The target is a DUF4279 domain-containing protein from Betaproteobacteria.

Target sequence: MSCILRVSGESLNVDSLLSEFQLEADRSWKKGEPRTLKGKLYTDSGANFVASGADLDEFNRQVNEATKYLEINAPVISEIVKFPGIQDAVLDFGVSLKEGYVTQFAYLPPKLIQLAASAGIGIEISHYACGNDDGEDS

Starting nanobody binder, numbered sequentially along the chain: QWQLVESGGGLVQAGGSLRLSCTASGFKVSIALSGWYRQTAGNEREWVAFIDSGGSTEYADSVKGRFTISRDNAKNTVYLQMNSLKPEDTAVYYCATEYKYHGFYISWGQGTPVTVSS

Computed backbone of the complex, before any changes:
Amino acid sequence: MSCILRVSGESLNVDSLLSEFQLEADRSWKKGEPRTLKGKLYTDSGANFVASGADLDEFNRQVNEATKYLEINAPVISEIVKFPGIQDAVLDFGVSLKEGYVTQFAYLPPKLIQLAASAGIGIEISHYACGNDDGEDS
Amino acid sequence: QWQLVESGGGLVQAGGSLRLSCTASGFKVSIALSGWYRQTAGNEREWVAFIDSGGSTEYADSVKGRFTISRDNAKNTVYLQMNSLKPEDTAVYYCATEYKYHGFYISWGQGTPVTVSS
């Protein structure tokens, strides 16, 4: 899953959030759970909803699928963003950094920007150093 | 998606050896902290070993000298070589990695059971 809607908050009851809405969820975390293997804990709770299943090297496909996702799910996303305890809501695009490239472009069309702004969500592009291997490398 | 798949578990007599494998897909183990944990029924998961991105290793006291964690970056696989096995090593063994992805830092495998008979 390369593009997700990530929502979080220090006071969020994530089990209640996931039971309330029928959007496809990926993973969630709870405040106080281990964040790192050596003992740092999450200071908030949150969940990822799937906006695009496109690969990390398919940014334009992620954008197209995420734009449709926002259009189709606008009412339910608006309710998620308002859900008690939500402090942050972000559309997170995952992009692999390709070895040997001088530049890589990530174009965000105006329609996507308008839909995200109207939904009250931010846009994040997460760059993963995974080399030139196929598929899910980031 | 990020996935970890363990293999190599099974039944072995005390004093024997097993090698567990953990193959990752969706990210490179070479840049992650990886580890093995184990769990018996009714207990919390117990840390066994770590290997970091630089190849440095750490071990729980209960397994030092008997277990060796290693990594093959070309196969994107982390190993746990378990020698001189004892009945108290019986557990479900879980692979874990630490690599930030969409707000998550830890990924767990589904576990591979190991039974050491006396």

All structures here are predicted, and all changes in binding are computed from them rather than measured.

## Candidate 1

The binder receives Phe50Trp in CDR2 and Lys100Tyr in CDR3. Phe50 rests against target Leu37 and Lys38, while Lys100 only grazes target Tyr128.

The modelled interaction gets stronger, and this candidate becomes the incumbent. In a shifted pose, Trp50 keeps only Lys38, Tyr100 packs against Tyr128, and binder Tyr101 gains packing with target Met1 and Leu56. Aromatic packing around Tyr128 may explain the gain, though neither substitution is isolated.

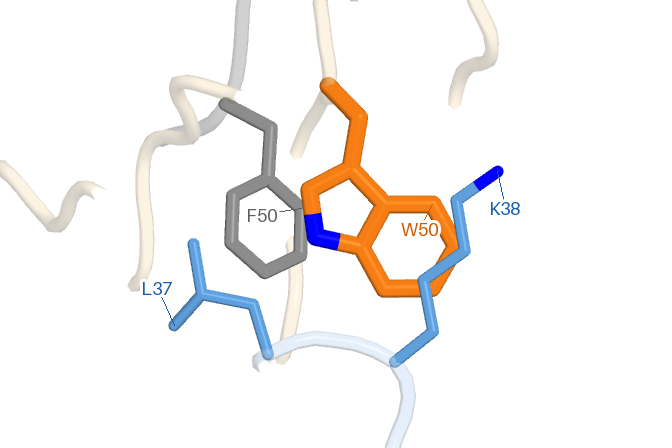
Phe50Trp beside target Leu37 and Lys38, with the old side chain gray, the new one orange and target residues blue. The close-ups each come from a single predicted structure, whose polar contacts are dashed; the description keeps to bonds found in a majority of the models.

## Candidate 2

Val29Ala and Ser30Arg in CDR1 accompany Tyr101Phe and Phe104Trp in CDR3. Val29 has no stable contact, and Ser30 brushes target Gly131 and Asn132. Tyr101 packs on target Met1, Leu56 and Tyr128 and hydrogen-bonds to Met1's backbone. Phe104 contacts target Arg35 and Thr36, its backbone bonding to Arg27.

The candidate is superior by the score, so all four substitutions carry forward. The pose shifts: Phe101 keeps its packing without the hydrogen bond, while Trp104 lies against Arg35 and bonds through its backbone to target Tyr42. Binder Tyr99 and Tyr105 gain hydrogen bonds to target Arg27 and Asn48, respectively, suggesting a better-seated CDR3.

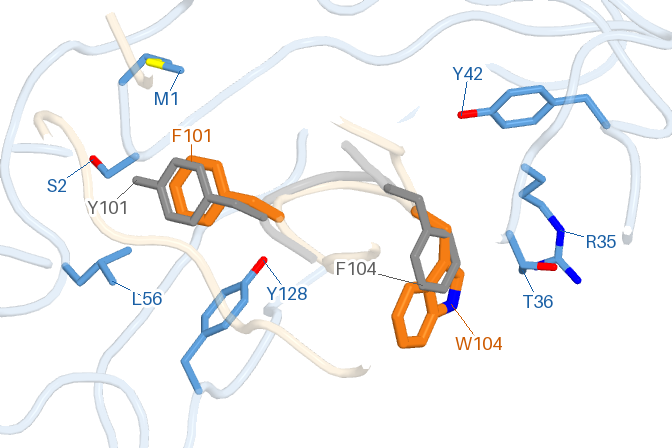
Tyr101Phe and Phe104Trp among target Met1, Arg35, Tyr42, Leu56 and Tyr128.

## Candidate 3

Trp104Tyr and Ile106Leu alter CDR3, where Trp104 meets target Arg35 and Tyr42, and Ile106 lines the target loop from Pro34 to Leu37.

The modelled interaction gets much weaker. Tyr104 adds target Thr36, Leu106 loses it, and binder His102 loses its backbone bond to target Asn48. These modest changes do not readily explain so large a drop.

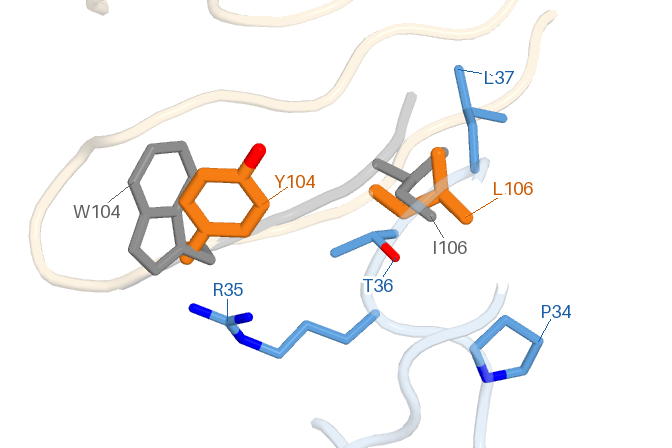
Ile106Leu and Trp104Tyr along target Pro34 to Leu37.

## Candidate 4

Arg30Ile is paired with Glu98Tyr in CDR3. Arg30 skims target Tyr128 and Ala129. Glu98 sits against target Thr36 and Leu37, hydrogen-bonding to the latter's backbone.

By the score, this pair is far inferior. Ile30 makes no stable contact. Tyr98 trades the backbone bond for bonding and packing with target Arg35, which binder Trp104 no longer packs against. The bulkier ring may disturb the fit along this loop.

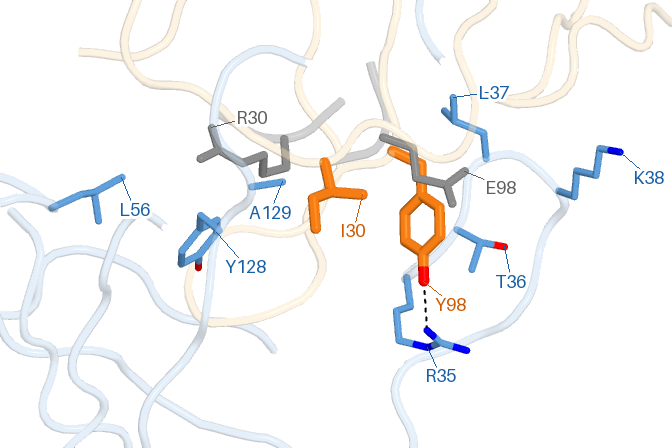
Glu98Tyr and Arg30Ile with target Arg35, Thr36, Leu37, Tyr128 and Ala129.

## Candidate 5

Ala96Ile and Phe101Ile both lie in CDR3. Ala96 touches target Leu37, and Phe101 spans target Met1, Leu56 and Tyr128.

A much weaker modelled interaction results. Ile96 still touches Leu37, but Ile101 retains only Tyr128, and the shifted binder loses hydrogen bonds to target Arg27 and Tyr42. Isoleucine probably lacks the ring's reach at 101, although crowding at 96 could contribute.

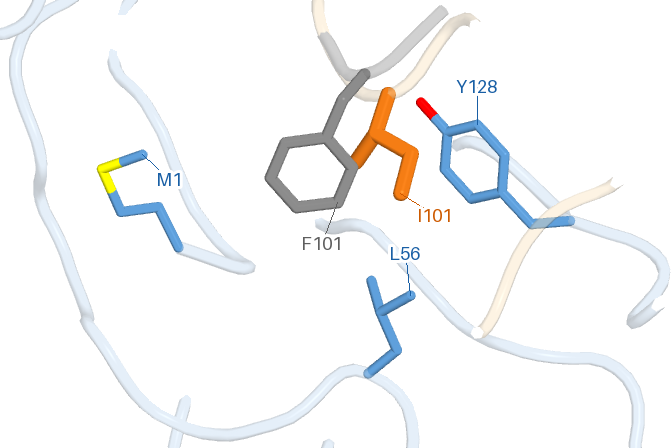
Phe101Ile beside target Met1, Leu56 and Tyr128.

## Candidate 6

This candidate combines Lys28Ile, Ile31Leu, Trp50Phe and Ile106Pro. CDR1 residues Lys28 and Ile31 lack stable contacts, Trp50 leans on target Lys38, and Ile106 follows target Pro34 to Leu37.

It scores as far inferior to the incumbent. Ile28 and Leu31 add little, and Phe50 regains Leu37, but Pro106 holds only target Arg35. Proline's short, constrained ring plausibly covers the loop poorly.

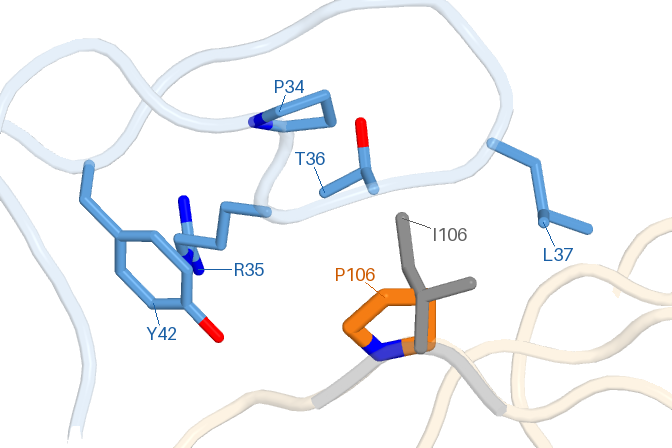
Ile106Pro with target Pro34 to Leu37 and Tyr42.

## Candidate 7

The substitutions are Phe27Ala, Tyr99Leu, Phe101Gly and Ile106Tyr. Phe27 in CDR1 has no steady partner. Tyr99 bonds to target Arg27, Phe101 covers target Met1, Leu56 and Tyr128, and Ile106 lines target Pro34 to Leu37.

The modelled interaction weakens sharply. The pose moves, and although Tyr106 preserves the loop contacts, Leu99 loses Arg27 and Gly101 scarcely reaches the target. Removing the ring at 101 and the hydroxyl at 99 is a likely cost.

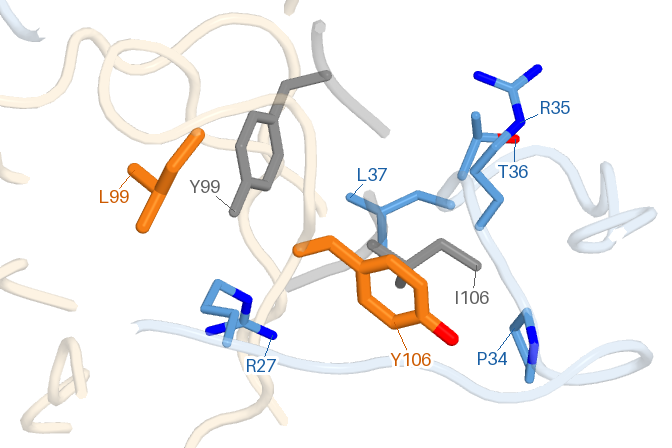
Ile106Tyr and Tyr99Leu with target Arg27 and Pro34 to Leu37.

## Candidate 8

Lys28Leu, Arg30Ser, Trp50Tyr and Ile106Thr come together. Lys28 and Arg30 make little contact, whereas Trp50 meets target Lys38 and Ile106 covers target Pro34 to Leu37.

The result is far inferior by the score. Leu28 picks up target Cys130 and Tyr50 adds Leu37, but Thr106 keeps only Leu37, and binder Glu98 loses its bond to that residue's backbone. A smaller, polar side chain at 106 may supply too little packing surface.

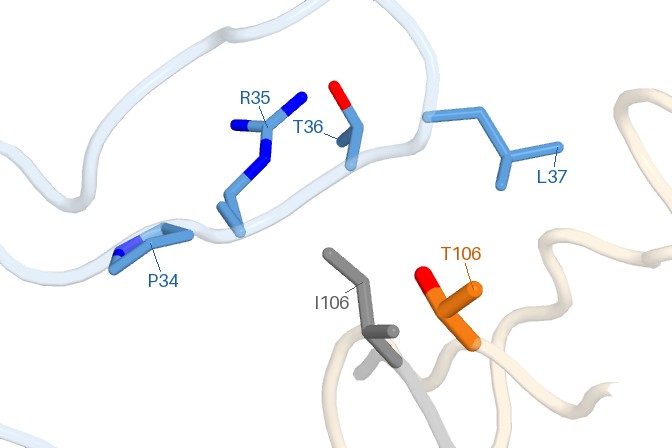
Ile106Thr against target Pro34 to Leu37.

## Candidate 9

Trp50Phe and Glu58Asp in CDR2 join Trp104Tyr and Ile106Tyr. Trp50 packs on target Lys38, with which Glu58 forms a salt bridge. Trp104 contacts target Arg35 and Tyr42, and Ile106 runs along target Pro34 to Leu37.

Modelled binding becomes much weaker. Asp58 loses the bridge, perhaps because it is shorter, and Tyr106 loses Pro34. In the shifted pose, Tyr104's backbone bonds to target Arg27 instead of Tyr42, and binder Tyr100 leaves target Tyr128. No single cause can be separated.

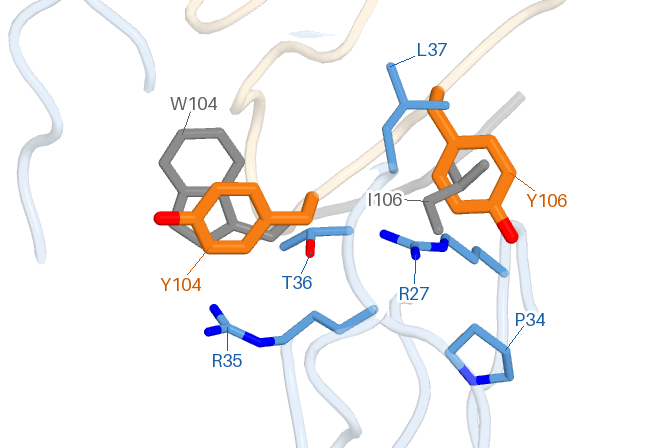
Ile106Tyr and Trp104Tyr near target Arg27 and Pro34 to Leu37.

## Candidate 10

Gly35Ile changes a CDR1 residue that just reaches target Leu37. Tyr105Arg replaces a CDR3 ring that lies against target Arg27 and hydrogen-bonds to target Asn48.

The modelled interaction gets weaker. Ile35 packs on Leu37, but Arg105 puts a positive charge beside Arg27, the pose shifts, and binder Glu58 loses its salt bridge. Charge repulsion is a plausible cause, as is added bulk at 35.

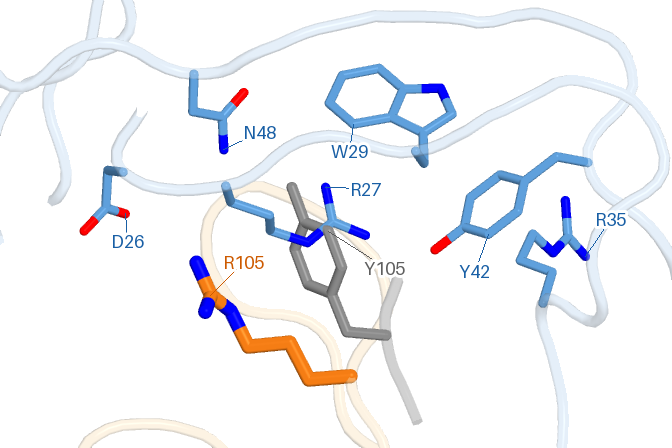
Tyr105Arg among target Arg27, Trp29 and Asn48.

## Candidate 11

Ala29Val, Arg30Ser, Trp50Phe and Phe101Tyr restore starting residues. Ala29 and Arg30 hardly engage the target, Trp50 touches target Lys38, and Phe101 touches target Met1, Leu56 and Tyr128.

This combination is inferior by the score. Phe50 recovers target Leu37 and Tyr101 its bond to Met1, yet the pose shifts and binder Tyr99 and Tyr105 lose their hydrogen bonds. Those bonds appeared in candidate 2, so the seating of CDR3 may matter more than the recovered contacts.

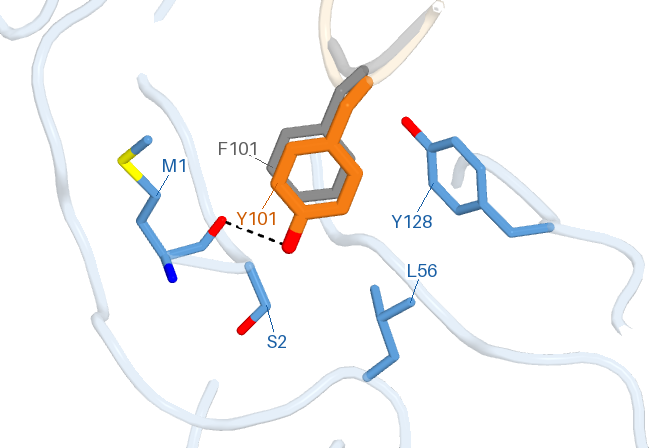
Phe101Tyr beside target Met1, Ser2, Leu56 and Tyr128.

## Candidate 12

Lys28Arg and Ile31Leu change CDR1 residues that have no stable contact with the target.

The modelled interaction strengthens, making this the new incumbent. Arg28 forms salt bridges with target Asp55 and Asp133 and packs on Leu56 and Asp133. Leu31 remains without a partner, and binder Leu33 and Tyr37 lose packing on target Leu37. Arginine's long reach and broad charged group probably suit the acidic pair, though an indirect effect of Leu31 cannot be excluded.

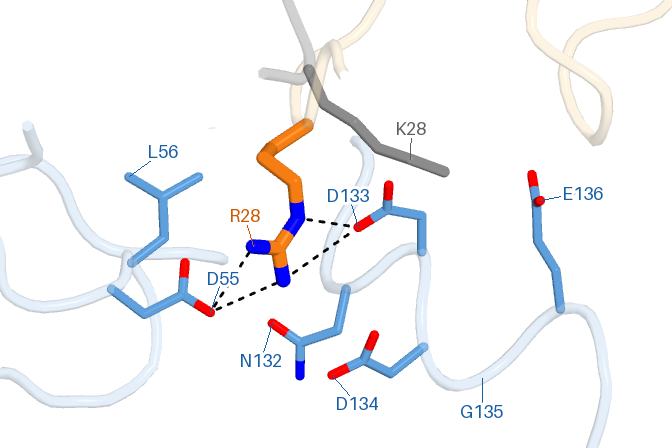
Lys28Arg with target Asp55, Leu56 and Asp133.

## Candidate 13

Arg30Phe, Trp50Leu, Phe101Val and Ile106Met are applied together. In this incumbent, Arg30 touches target Cys130 and Trp50 target Lys38. Phe101 spans target Met1, Leu56 and Tyr128, and Ile106 lines target Pro34 to Leu37.

The score places the candidate far below the incumbent. Met106 keeps the loop contacts, but Phe30 has no steady partner, and Leu50 and Val101 only graze the target. Losing the broad aromatic surfaces at 50 and 101 likely contributes.

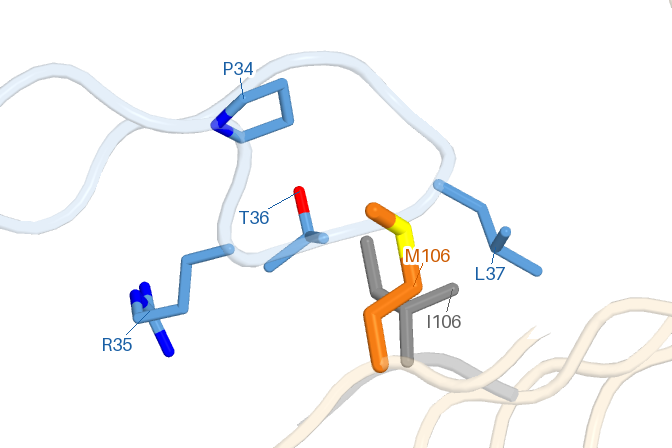
Ile106Met along target Pro34 to Leu37.

## Candidate 14

Glu98Gln accompanies Phe101Val. Glu98 contacts target Thr36 and Leu37, including the Leu37 backbone, while Phe101 rests on target Met1, Leu56 and Tyr128.

The modelled interaction is much weaker. Gln98 preserves those contacts and adds a bond to the backbone of target Asp134, whereas Val101 again makes only glancing contact. The missing ring is the likelier explanation, but the lost charge at 98 may also matter.

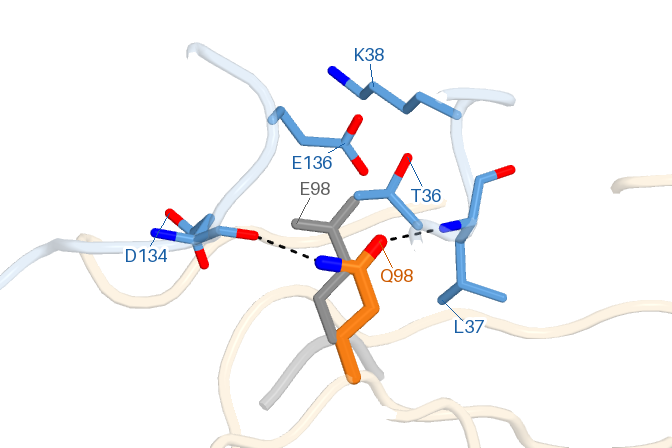
Glu98Gln near target Thr36, Leu37, Lys38 and Asp134.

## Candidate 15

Glu98Leu and Tyr105Glu replace hydrogen-bonding residues. Glu98 bonds to the backbone of target Leu37, and Tyr105 bonds to target Asn48 while packing on target Arg27 and Trp29.

This candidate is far inferior by the score. The model cannot place it reliably, so its contacts are unknown. Leucine cannot make Glu98's side-chain bond and glutamate lacks Tyr105's ring, either of which might matter.

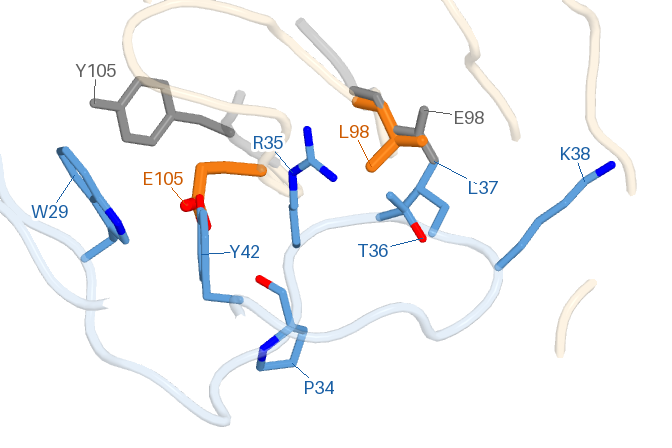
Tyr105Glu and Glu98Leu laid onto the incumbent's pose, near target Trp29, Thr36, Leu37 and Tyr42.

## Candidate 16

Tyr105Phe and Ile106Leu alter neighbours in CDR3. Tyr105 contacts target Arg27, Trp29 and Asn48, and Ile106 covers target Pro34 to Leu37.

The modelled interaction is essentially unchanged, and the incumbent stays. Phe105 keeps the packing without the Asn48 bond. Leu106 keeps the loop contacts and adds a backbone bond to Arg27. The hydroxyl at 105 thus seems dispensable here, and the tolerance of Leu106 points tentatively to Trp104Tyr as the cost in candidate 3.

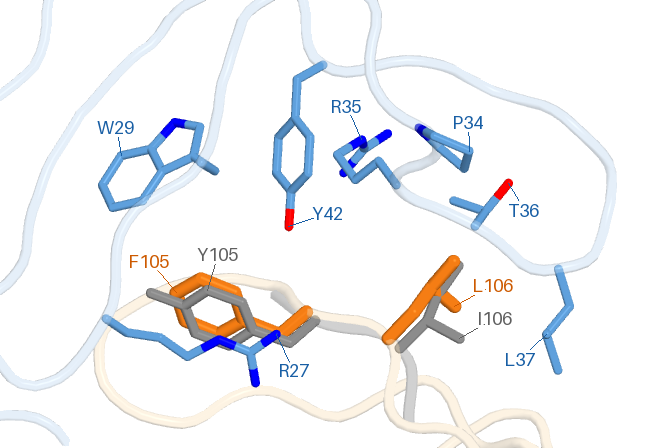
Ile106Leu and Tyr105Phe with target Arg27, Trp29 and Pro34 to Leu37.

## Candidate 17

CDR3 receives Tyr99Glu, Phe101Glu, His102Ile and Trp104Gln. Tyr99 bonds to target Arg27, Phe101 covers target Met1, Leu56 and Tyr128, and Trp104 meets target Arg35 and Tyr42. His102 packs on target Ile4 and Asp92 and hydrogen-bonds with target Met1, Ser2, Asn48, Asp92 and Tyr128.

Modelled binding weakens greatly. Glu99 forms a salt bridge with Arg27 in a shifted pose, but Glu101 and Gln104 make only backbone bonds, and Ile102 has no stable contact. The new bridge probably cannot offset the loss of aromatic packing and the histidine's network.

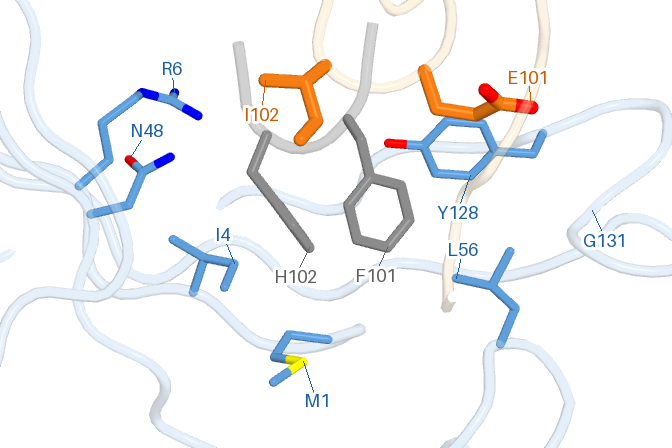
His102Ile and Phe101Glu among target Met1, Ile4, Asn48, Leu56 and Tyr128.

## Candidate 18

The substitutions are Phe27Glu, Arg28Lys, Tyr99Phe and Tyr105Ala. Phe27 lacks a steady contact, Arg28 bridges target Asp55 and Asp133, Tyr99 bonds to target Arg27, and Tyr105 contacts target Arg27, Trp29 and Asn48.

The candidate is inferior by the score. Glu27 gains a bond to the backbone of target Met1, but Lys28 only packs on target Cys130, Phe99 loses its hydrogen bond, and Ala105 keeps just Arg27. The lost bridges fit a preference for arginine at 28, though the other losses may share the blame.

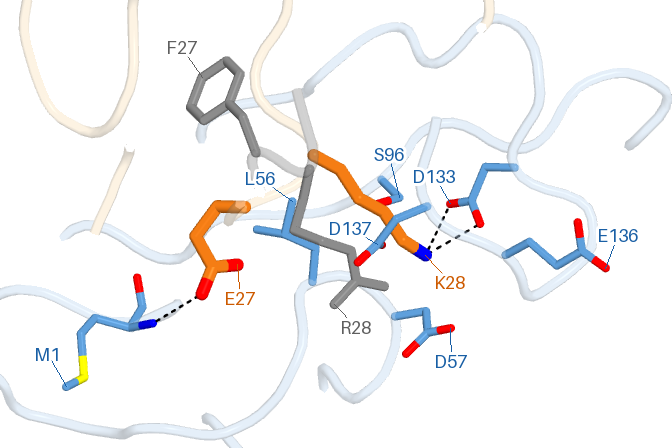
Arg28Lys and Phe27Glu near target Met1, Leu56 and Asp133.

## What the predictions favor

Candidate 12 is the best design overall, far superior to the start by the score and with a confidently predicted interface. It carries Lys28Arg, Val29Ala, Ser30Arg, Ile31Leu, Phe50Trp, Lys100Tyr, Tyr101Phe and Phe104Trp.

Final sequence: QWQLVESGGGLVQAGGSLRLSCTASGFRARLALSGWYRQTAGNEREWVAWIDSGGSTEYADSVKGRFTISRDNAKNTVYLQMNSLKPEDTAVYYCATEYYFHGWYISWGQGTPVTVSS

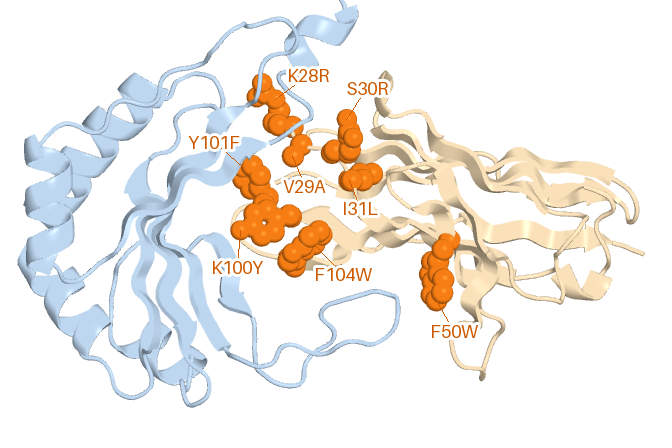
The whole final complex, with the target pale blue, the binder pale orange and side chains that differ from the start as orange spheres.

Because every candidate combines substitutions, preferences at single positions are inferences. The predictions favor an aromatic-rich CDR3, with Tyr100 against target Tyr128, Phe101 across target Met1, Leu56 and Tyr128, and His102 bonding to the target's N-terminus and Asp92. They also favor Tyr99's hydroxyl at target Arg27, and tyrosine or phenylalanine at binder position 105 against target Arg27 and Trp29.

Along the target loop from Pro34 to Lys38, the favored binder offers tryptophans at 50 and 104, isoleucine or leucine at 106, Glu98 for the Leu37 backbone and Glu58 for the Lys38 charge. In CDR1, arginine at 28 suits target Asp55 and Asp133.

The predictions disfavor binders with a non-aromatic residue at 101, proline or threonine at 106, a smaller side chain at 104, a positive charge at 105, or replacements for Glu58, Glu98 or His102.